Lecture notes: a nanobody against peptide deformylase, one replacement at a time

The target is peptide deformylase from Hyphomicrobiales, possibly one domain of it, an enzyme that removes the formyl group from the first methionine of newly made bacterial proteins. Its sequence is: MTIRRILKFPHPDLRARAEVVTVFDDGLQQLVADLLDTMRDAPGIGITAPHVGVLKRVVVIELADGQGVRSYINPAIEWASDVLVRNMEGSVSMPGMNDEVERPAAIRIRYQDVSGTAQTQEADGLLAVCLQHEIDQLDGIFWLYRLSRLKRDRLIKRFEKQQRIQIA

The site combines strand and loop residues. The strands supply Ile77, Glu78, Trp79, Ala80, Arg108, Arg110, Glu122 and Ala123; the loops supply Ser81, Asp82, Val83, Ala105, Ala106 and Asp124. So the surface offers a large aromatic ring, some small apolar patches, and charges of both signs close together.

The binder is a nanobody, a single antibody domain that binds mainly through three loops, CDR1, CDR2 and CDR3. It is numbered sequentially along the chain. The starting design is: QVQLQESGGGLVQAGGSLRLSCAASGSLSRFFAMGWYRQAPGKEREQVAGILRSGSTFYADSVKGRFTISRDNDTVYLQMNSLKPEDTAVYYCAAADATGTYSVSDYDYWGQGTQVTVSS

Folding the sequences together gives this model.
């Protein structure tokens, strides 16, 4: 069990594009395991390697849907519905901050499993929202940049205030 | 060649119901997603409902609870209940093929459309 340090907004690595994973070895499996432990400790329902300062295209998701832990290596959205849904989102890198983000209701993704085998998945509901959120993070799009400028600026001010109080 | 053909449109009073059908040449199993779109005069085309090959469905907020998308072997349906004048539009069936080129909201095949008119 290894808990890694989660980078906090506005750390520059949260805005960096993650690199494609090309080596599927025990190191990758250890990274996935560490991400899972770190996500559960935070807590969160999704995390990426960039959230812990590793700029690799690795996503871990665990929902309360009975399907267990999901790992996605090099995921990419192949297709998205025109139907949009709104969901409250937040990040392990900005604890205590949430707002509504609008996203496609359904997607199809292409990815690799931890052994490097090519996979596809169609998703809707919370899984689709989580996948889009985490793939954005792999592209250096932190979730609050999906909000209007007004909402984003208010959230940033609130988070900065929260961080100052905790230091005191 | 894949052809999509809608039927079931017409004139109905507010509060009424209509059932649209979309038949595809060949089997629906080749499509990973199908959907219904509508376009009212002077407005952009919008997707109102979709269904994945898995059977999962999703709906625009404006029609949730009133419209139900479903599929039978060769046909996809849109059951429209509690119709409102703002539902007046041309309704189009669309399908996405597993072999098609990916693009966000890019359906490979479209029907010609069927008119739905809801009078007050």
């Amino acid at each position: 069990m290894t808990i890694r340090r989660i980078l906090k907004f506005p750390h520059p690595d949260l805005r960096a594009r993650a690199e494609v994973v090309t080596v599927f070895d025990d190191g990758l499996q250890q990274l996935v395991a560490d991400l899972l432990d770190t996500m559960r400790d935070a807590p969160g329902i999704g995390i990426t390697a960039p959230h812990v300062g590793v700029l690799k295209r690795v996503v871990v998701i665990e929902l309360a849907d009975g399907q267990g832990v999901r790992s996605y290596i090099n995921p990419a959205i192949e297709w998205a519905s025109d139907v949009l849904v709104r969901n409250m989102e937040g990040s392990v890198s900005m604890p205590g901050m949430n707002d509504e983000v609008e996203r496609p209701a359904a997607i199809r993704i292409r990815y690799q499993d931890v052994s490097g085998t090519a996979q596809t998945q169609e998703a809707d509901g919370l899984l689709a929202v989580c996948l889009q959120h985490e793939i954005d993070q792999l592209d250096g799009i932190f979730w609050l940049y999906r909000l209007s400028r007004l909402k984003r600026d208010r959230l940033i001010k609130r988070f900065e205030k929260q961080q100052r109080i905790q230091i005191a | 060649q894949v052809q999509l053909q809608e039927s079931g449109g017409g004139l109905v009073q507010a509060g009424g119901s209509l059932r649209l059908s979309c038949a595809a040449s060949g089997s629906l199993s080749r499509f990973f997603a199908m959907g219904w779109y509508r376009q009212a005069p002077g407005k952009e085309r919008e997707q109102v409902a979709g269904i994945l090959r898995s059977g999962s469905t999703f709906y625009a907020d404006s029609v949730k609870g009133r419209f139900t998308i479903s599929r039978d072997n060769d046909t996809v349906y849109l059951q429209m209940n509690s119709l409102k004048p703002e539902d007046t539009a041309v309704y189009y069936c669309a399908a996405a093929d597993a072999t098609g080129t990916y693009s966000v909201s890019d359906y490979d095949y479209w029907g010609q459309g069927t008119q739905v008119t809801v009078s007050s």

In the starting model, Phe32 and Ala33 of CDR1 lie against the target's Trp79. In CDR2, Phe58 covers the target's Ser81, Val83, Ala105 and Ala106, while Arg53 forms a salt bridge with Glu122. In CDR3, Tyr102, Ser105 and Tyr107 meet the strand from Ile77 to Ala80. From the framework, the side chains of Tyr37 and Gln47 hydrogen-bond at Asp82, Gln47 reaching the backbone there and at Val83. All structures here, and all verdicts on whether a replacement helps, hurts or leaves binding alone, come from computation and not from experiment.

The first candidate carries two replacements, phenylalanine 32 to glutamine in CDR1 and phenylalanine 58 to aspartate in CDR2. Together they are predicted to impair binding severely, so the starting design remains the best design so far. Phe32 had packed against the target's Trp79, Arg108 and Glu122, and Phe58 against Ser81, Val83, Ala105 and Ala106. The model no longer places either new side chain reliably. A likely reason is that two apolar rings give way to polar or charged groups, but the pair cannot show which loss matters more.

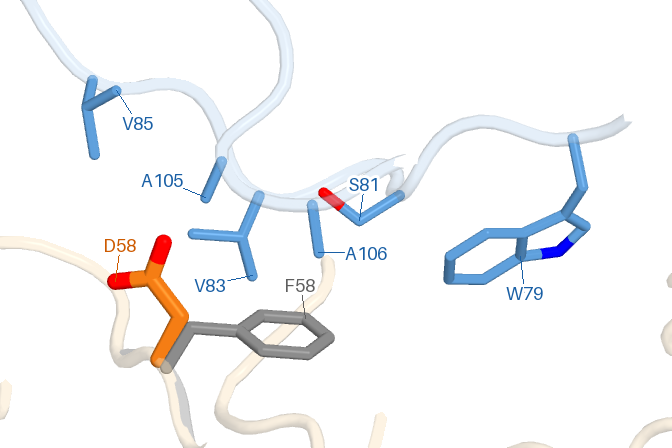
Phenylalanine 58 to aspartate, laid onto the earlier design's pose, with the old side chain in gray, the new one in orange and target residues including Ser81, Val83, Ala105 and Ala106 in blue. In every panel, a dashed line is a polar contact in that particular model; the text counts only contacts that most of the models share.

The next candidate changes serine 56 to histidine, in CDR2. The modelled interaction gets weaker, and the starting design is kept. Ser56 only grazes the target's Asp124, and the position of His56 is too uncertain to read new contacts from. Perhaps the larger ring is harder to accommodate than the small serine.

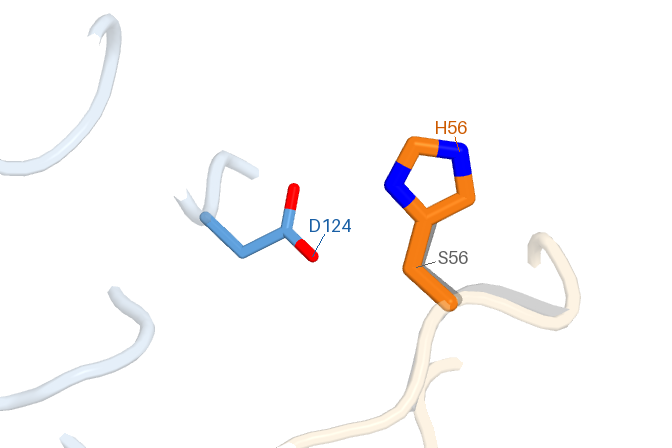
Serine 56 to histidine, with the target's Asp124.

Now two loops change at once: phenylalanine 32 to glycine in CDR1 and tyrosine 102 to aspartate in CDR3. This candidate is predicted to destabilize the complex strongly, and it is set aside. Beyond the Phe32 packing already described, Tyr102 had packed on the target's Ile77, Glu78 and Trp79, its side chain hydrogen-bonding to the backbone of Ile77. Neither replacement settles into a trustworthy position. Both remove an aromatic ring, which plausibly costs packing, though their separate shares stay unknown.

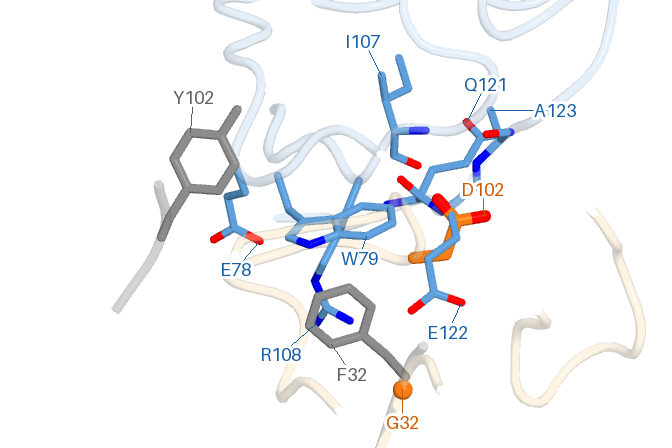
Tyrosine 102 to aspartate and phenylalanine 32 to glycine, laid onto the earlier design's pose, with target residues including Glu78, Trp79, Arg108 and Glu122.

Another pair follows: leucine 52 to asparagine in CDR2 and tyrosine 107 to lysine in CDR3. Binding is predicted to be much poorer, and the best design so far does not change. Leu52 had rested on the target's Ala106 and Tyr107 on Trp79. With both altered, the modelled arrangement is unreliable. Apolar and aromatic surface has been traded for polarity and charge, a probable cause, but the two effects are not separated.

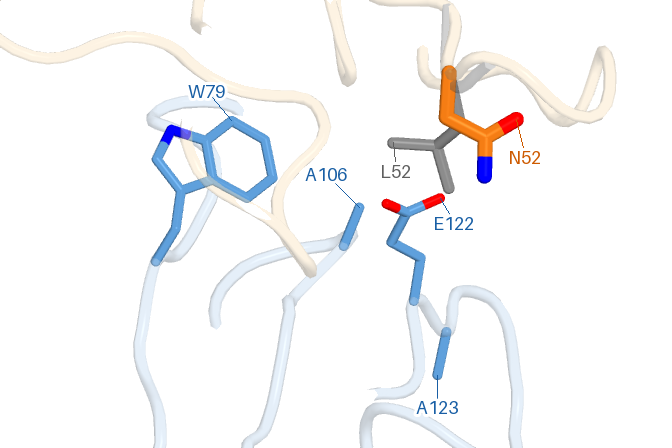
Leucine 52 to asparagine, laid onto the earlier design's pose, with the target's Trp79, Ala106, Glu122 and Ala123.

Position 56 returns, this time with serine 56 to arginine. The replacement is predicted to destabilize the complex strongly, and the starting design stays in place. On charge alone, an arginine near the target's Asp124 might look attractive, yet the model finds no dependable placement for it. Size may again be the difficulty, since arginine is far bulkier than serine; the contacts themselves do not settle the matter.

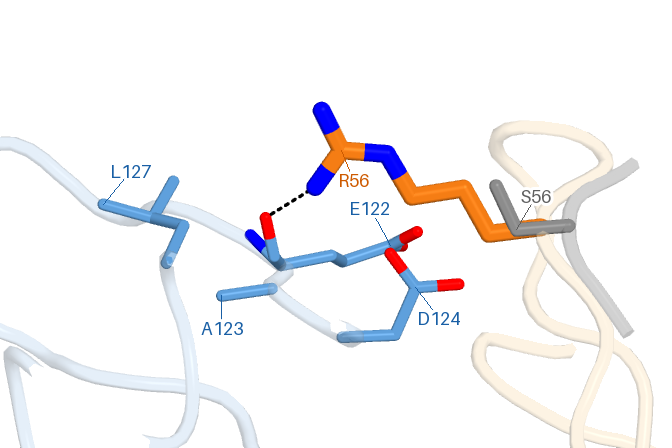
Serine 56 to arginine, with the target's Glu122, Ala123, Asp124 and Leu127.

Two CDR3 replacements come next, tyrosine 102 to valine and tyrosine 107 to proline. The modelled interaction gets far weaker, so neither is carried forward. The originals had covered the target's strand around Trp79, and Tyr102 had also bonded to the backbone of Ile77. Valine is apolar but has no ring and no hydroxyl, and proline has no ring of the aromatic kind. Loss of aromatic contact is a reasonable inference, with the blame still shared between the two positions.

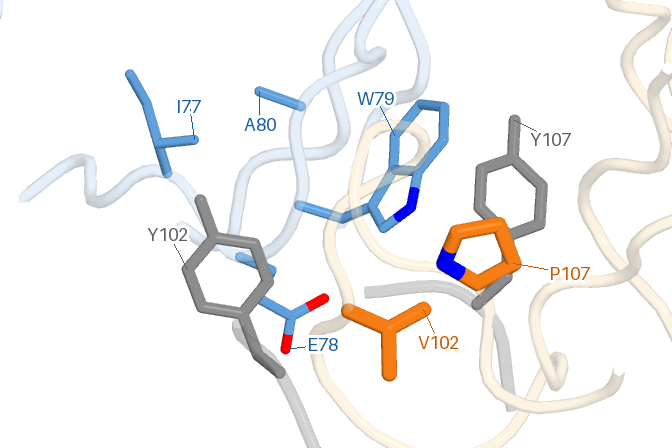
Tyrosine 102 to valine and tyrosine 107 to proline, laid onto the earlier design's pose, with the target's Ile77, Glu78, Trp79 and Ala80.

This candidate keeps an aromatic residue in CDR1: phenylalanine 32 to tryptophan. Even so, it is predicted to impair binding severely, and the best design so far is still the starting one. Phe32 touches the target's Trp79, Arg108 and Glu122; the model cannot say with confidence what Trp32 touches. Tryptophan is larger, so the space that suits phenylalanine is probably too tight for it. Because this replacement stands alone, the predicted loss belongs to it.

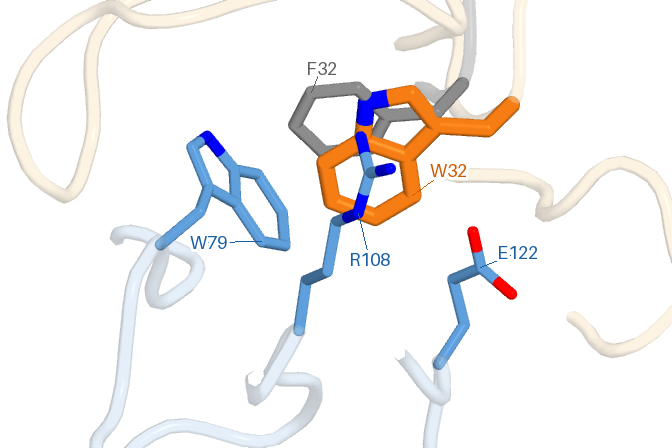
Phenylalanine 32 to tryptophan, with the target's Trp79, Arg108 and Glu122.

Phenylalanine 58 to aspartate is now tried by itself. It is predicted to destabilize the complex strongly and is not kept. Phe58 lies on the target's Ser81, Val83, Ala105 and Ala106, a largely apolar patch where a small, charged aspartate is a poor substitute. This also clarifies the first candidate: the change at 58 is harmful enough alone, whatever glutamine 32 contributed.

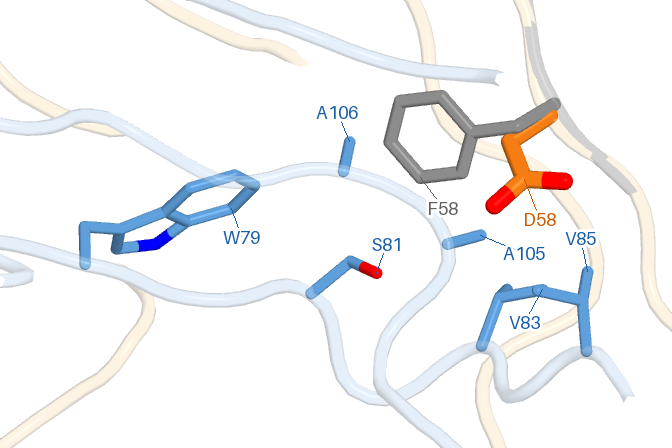
Phenylalanine 58 to aspartate as a single replacement, laid onto the earlier design's pose, with target residues including Ser81, Val83, Ala105 and Ala106.

In CDR1, alanine 33 to valine is the next replacement. It is predicted to improve binding and becomes part of the best design so far. Alanine and valine both pack on the target's Trp79. Valine is slightly larger and still apolar, so it probably covers more of that ring without changing the kind of contact.

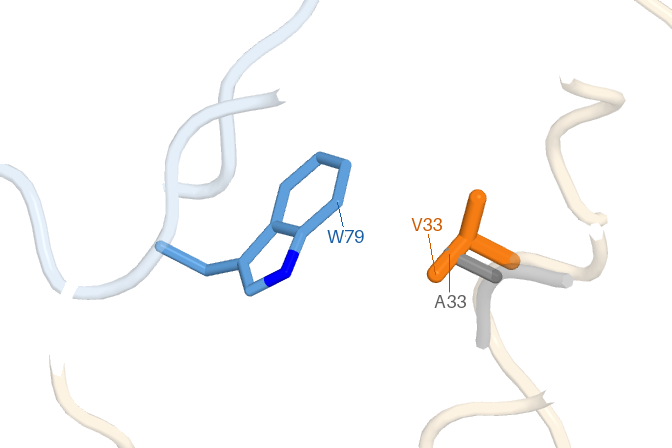
Alanine 33 to valine, with the target's Trp79.

Building on Val33, a candidate combines phenylalanine 32 to tyrosine in CDR1 with alanine 98 to leucine in CDR3. Binding is predicted to suffer badly, and the design with Val33 stands. Phe32 had its usual three partners, while Ala98 came only lightly near the target's Arg108. Neither new residue can be placed with confidence. Added bulk at 98 and an added hydroxyl at 32 are both possible causes, and nothing here separates them.

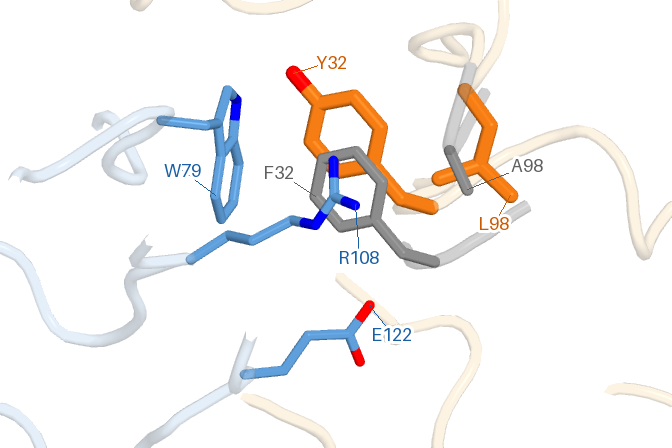
Phenylalanine 32 to tyrosine and alanine 98 to leucine, with the target's Trp79, Arg108 and Glu122.

Aspartate 108 to alanine, in CDR3, comes next. The modelled interaction gets stronger, and Ala108 joins Val33 in the best design so far. Neither aspartate nor alanine holds a lasting contact with the target here. The visible difference is elsewhere: Leu52 of the binder now packs on the target's Ala106. Removing a charge may let the loops settle better, but the contacts do not prove it.

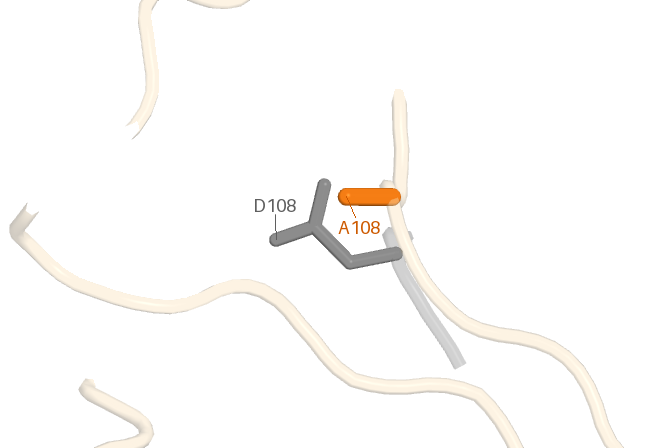
Aspartate 108 to alanine, with no target residue close enough to be drawn.

Back in CDR2, serine 56 to aspartate is paired with phenylalanine 58 to tyrosine. The pair is predicted to impair binding severely, and it is dropped. Tyrosine keeps the ring at 58 but adds a hydroxyl, which may suit the apolar patch less well. Aspartate 56 puts a negative charge near the target's Asp124, where repulsion is plausible. Either could be responsible, and the new placements are too uncertain to decide.

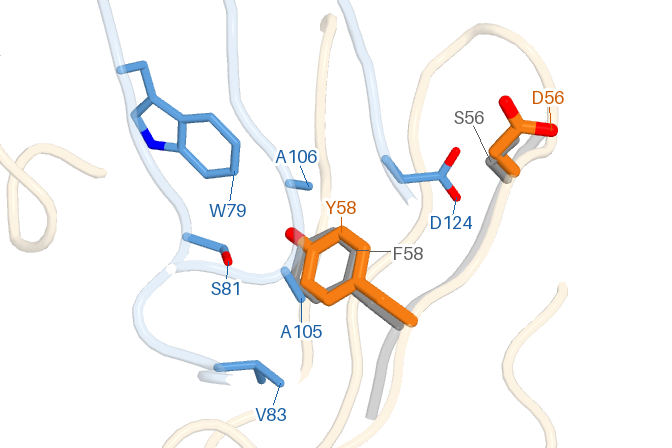
Phenylalanine 58 to tyrosine and serine 56 to aspartate, with the target's Trp79, Ser81, Val83, Ala105, Ala106 and Asp124.

Two arginines enter CDR3 together: threonine 101 to arginine and valine 104 to arginine. Together they are predicted to stabilize the complex, and both are carried forward. The contacts do not explain why. Arg101 sits near the target's Arg110, a like charge, where threonine had no lasting contact. Val104 had packed on Ala80, whereas Arg104 only skims the stretch from Ile77 to Ala80. The gain belongs to the pair, not to either arginine alone.

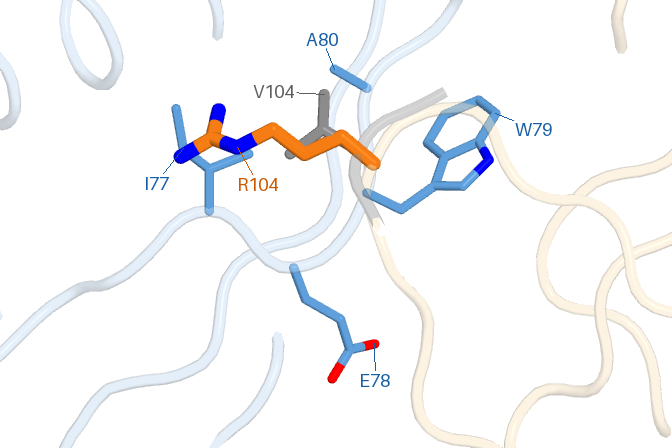
Valine 104 to arginine, with the target's Ile77, Glu78, Trp79 and Ala80.

Arginine 53 to tyrosine, in CDR2, is tested on this improved design. It is predicted to destabilize the complex strongly, and Arg53 is retained. Arg53 makes a salt bridge with the target's Glu122, despite lying near the like-charged Arg108. Tyr53 carries no charge to replace that bridge, keeps no lasting contact, and the modelled pose shifts. Loss of the charge pair is the likely reason.

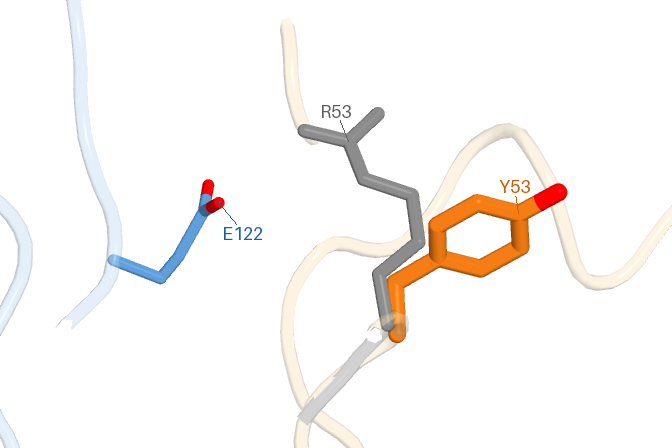
Arginine 53 to tyrosine, with the target's Glu122.

Alanine 96 to tyrosine, in CDR3, leaves predicted binding about the same, so the best design so far is unchanged. Ala96 had no lasting contact, and Tyr96 now packs on the target's Trp79. Meanwhile, Tyr37 and Ser105 lose their hydrogen bonds to Asp82, and Ser105 loses its backbone-to-backbone bond with Ala80. The new aromatic contact is probably offset by these losses.

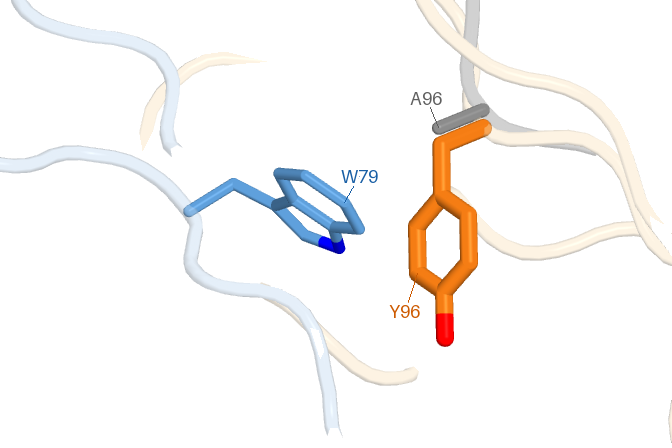
Alanine 96 to tyrosine, with the target's Trp79.

The overall best design therefore carries valine 33, arginine 101, arginine 104 and alanine 108, and is predicted to bind far better than the starting design, with moderate confidence in its modelled interface. Its sequence is: QVQLQESGGGLVQAGGSLRLSCAASGSLSRFFVMGWYRQAPGKEREQVAGILRSGSTFYADSVKGRFTISRDNDTVYLQMNSLKPEDTAVYYCAAADATGRYSRSDYAYWGQGTQVTVSS

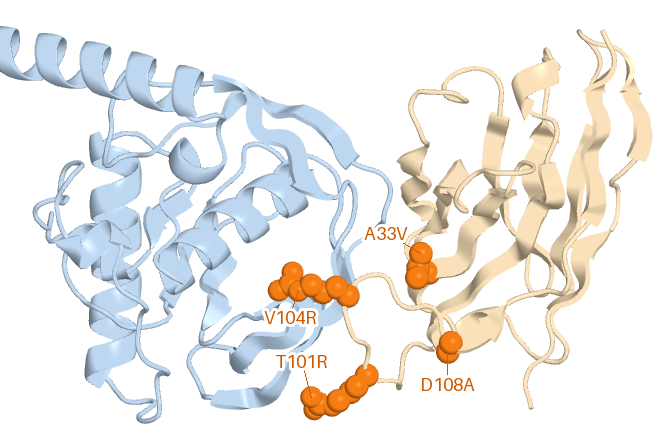
The whole final complex, with the target in pale blue, the binder in pale orange, and the side chains that differ from the start as orange spheres.

What does this target want from a binder? The predictions favor phenylalanine at 32, against Trp79, Arg108 and Glu122: tryptophan fails there alone, and glutamine, glycine and tyrosine fail in company. They favor phenylalanine at 58 on the patch from Ser81 to Ala106; aspartate is clearly poor, while the case against tyrosine is clouded by its partner. Position 33 wants a modest apolar side chain on Trp79, with valine ahead of alanine. Position 53 wants arginine's positive charge for Glu122. Position 56 is best left as serine, since histidine and arginine both do worse alone.

Other lessons are looser. Leu52 and Tyr107 keep their apolar and aromatic contacts in the final model, but were only changed alongside other residues. Tyr102 is less certain still, as it no longer appears among the main contacts at the end. Ser105 and Gln47, never replaced, supply hydrogen bonds around Ala80, Asp82 and Val83 that seem worth preserving. Losing the negative charge at 108 is favored, as is the arginine pair at 101 and 104, though the contacts explain neither fully. Above all, the predictions advise against putting polar or charged groups where the rings of Phe32 and Phe58 pack, and against adding bulk at 32 or 56.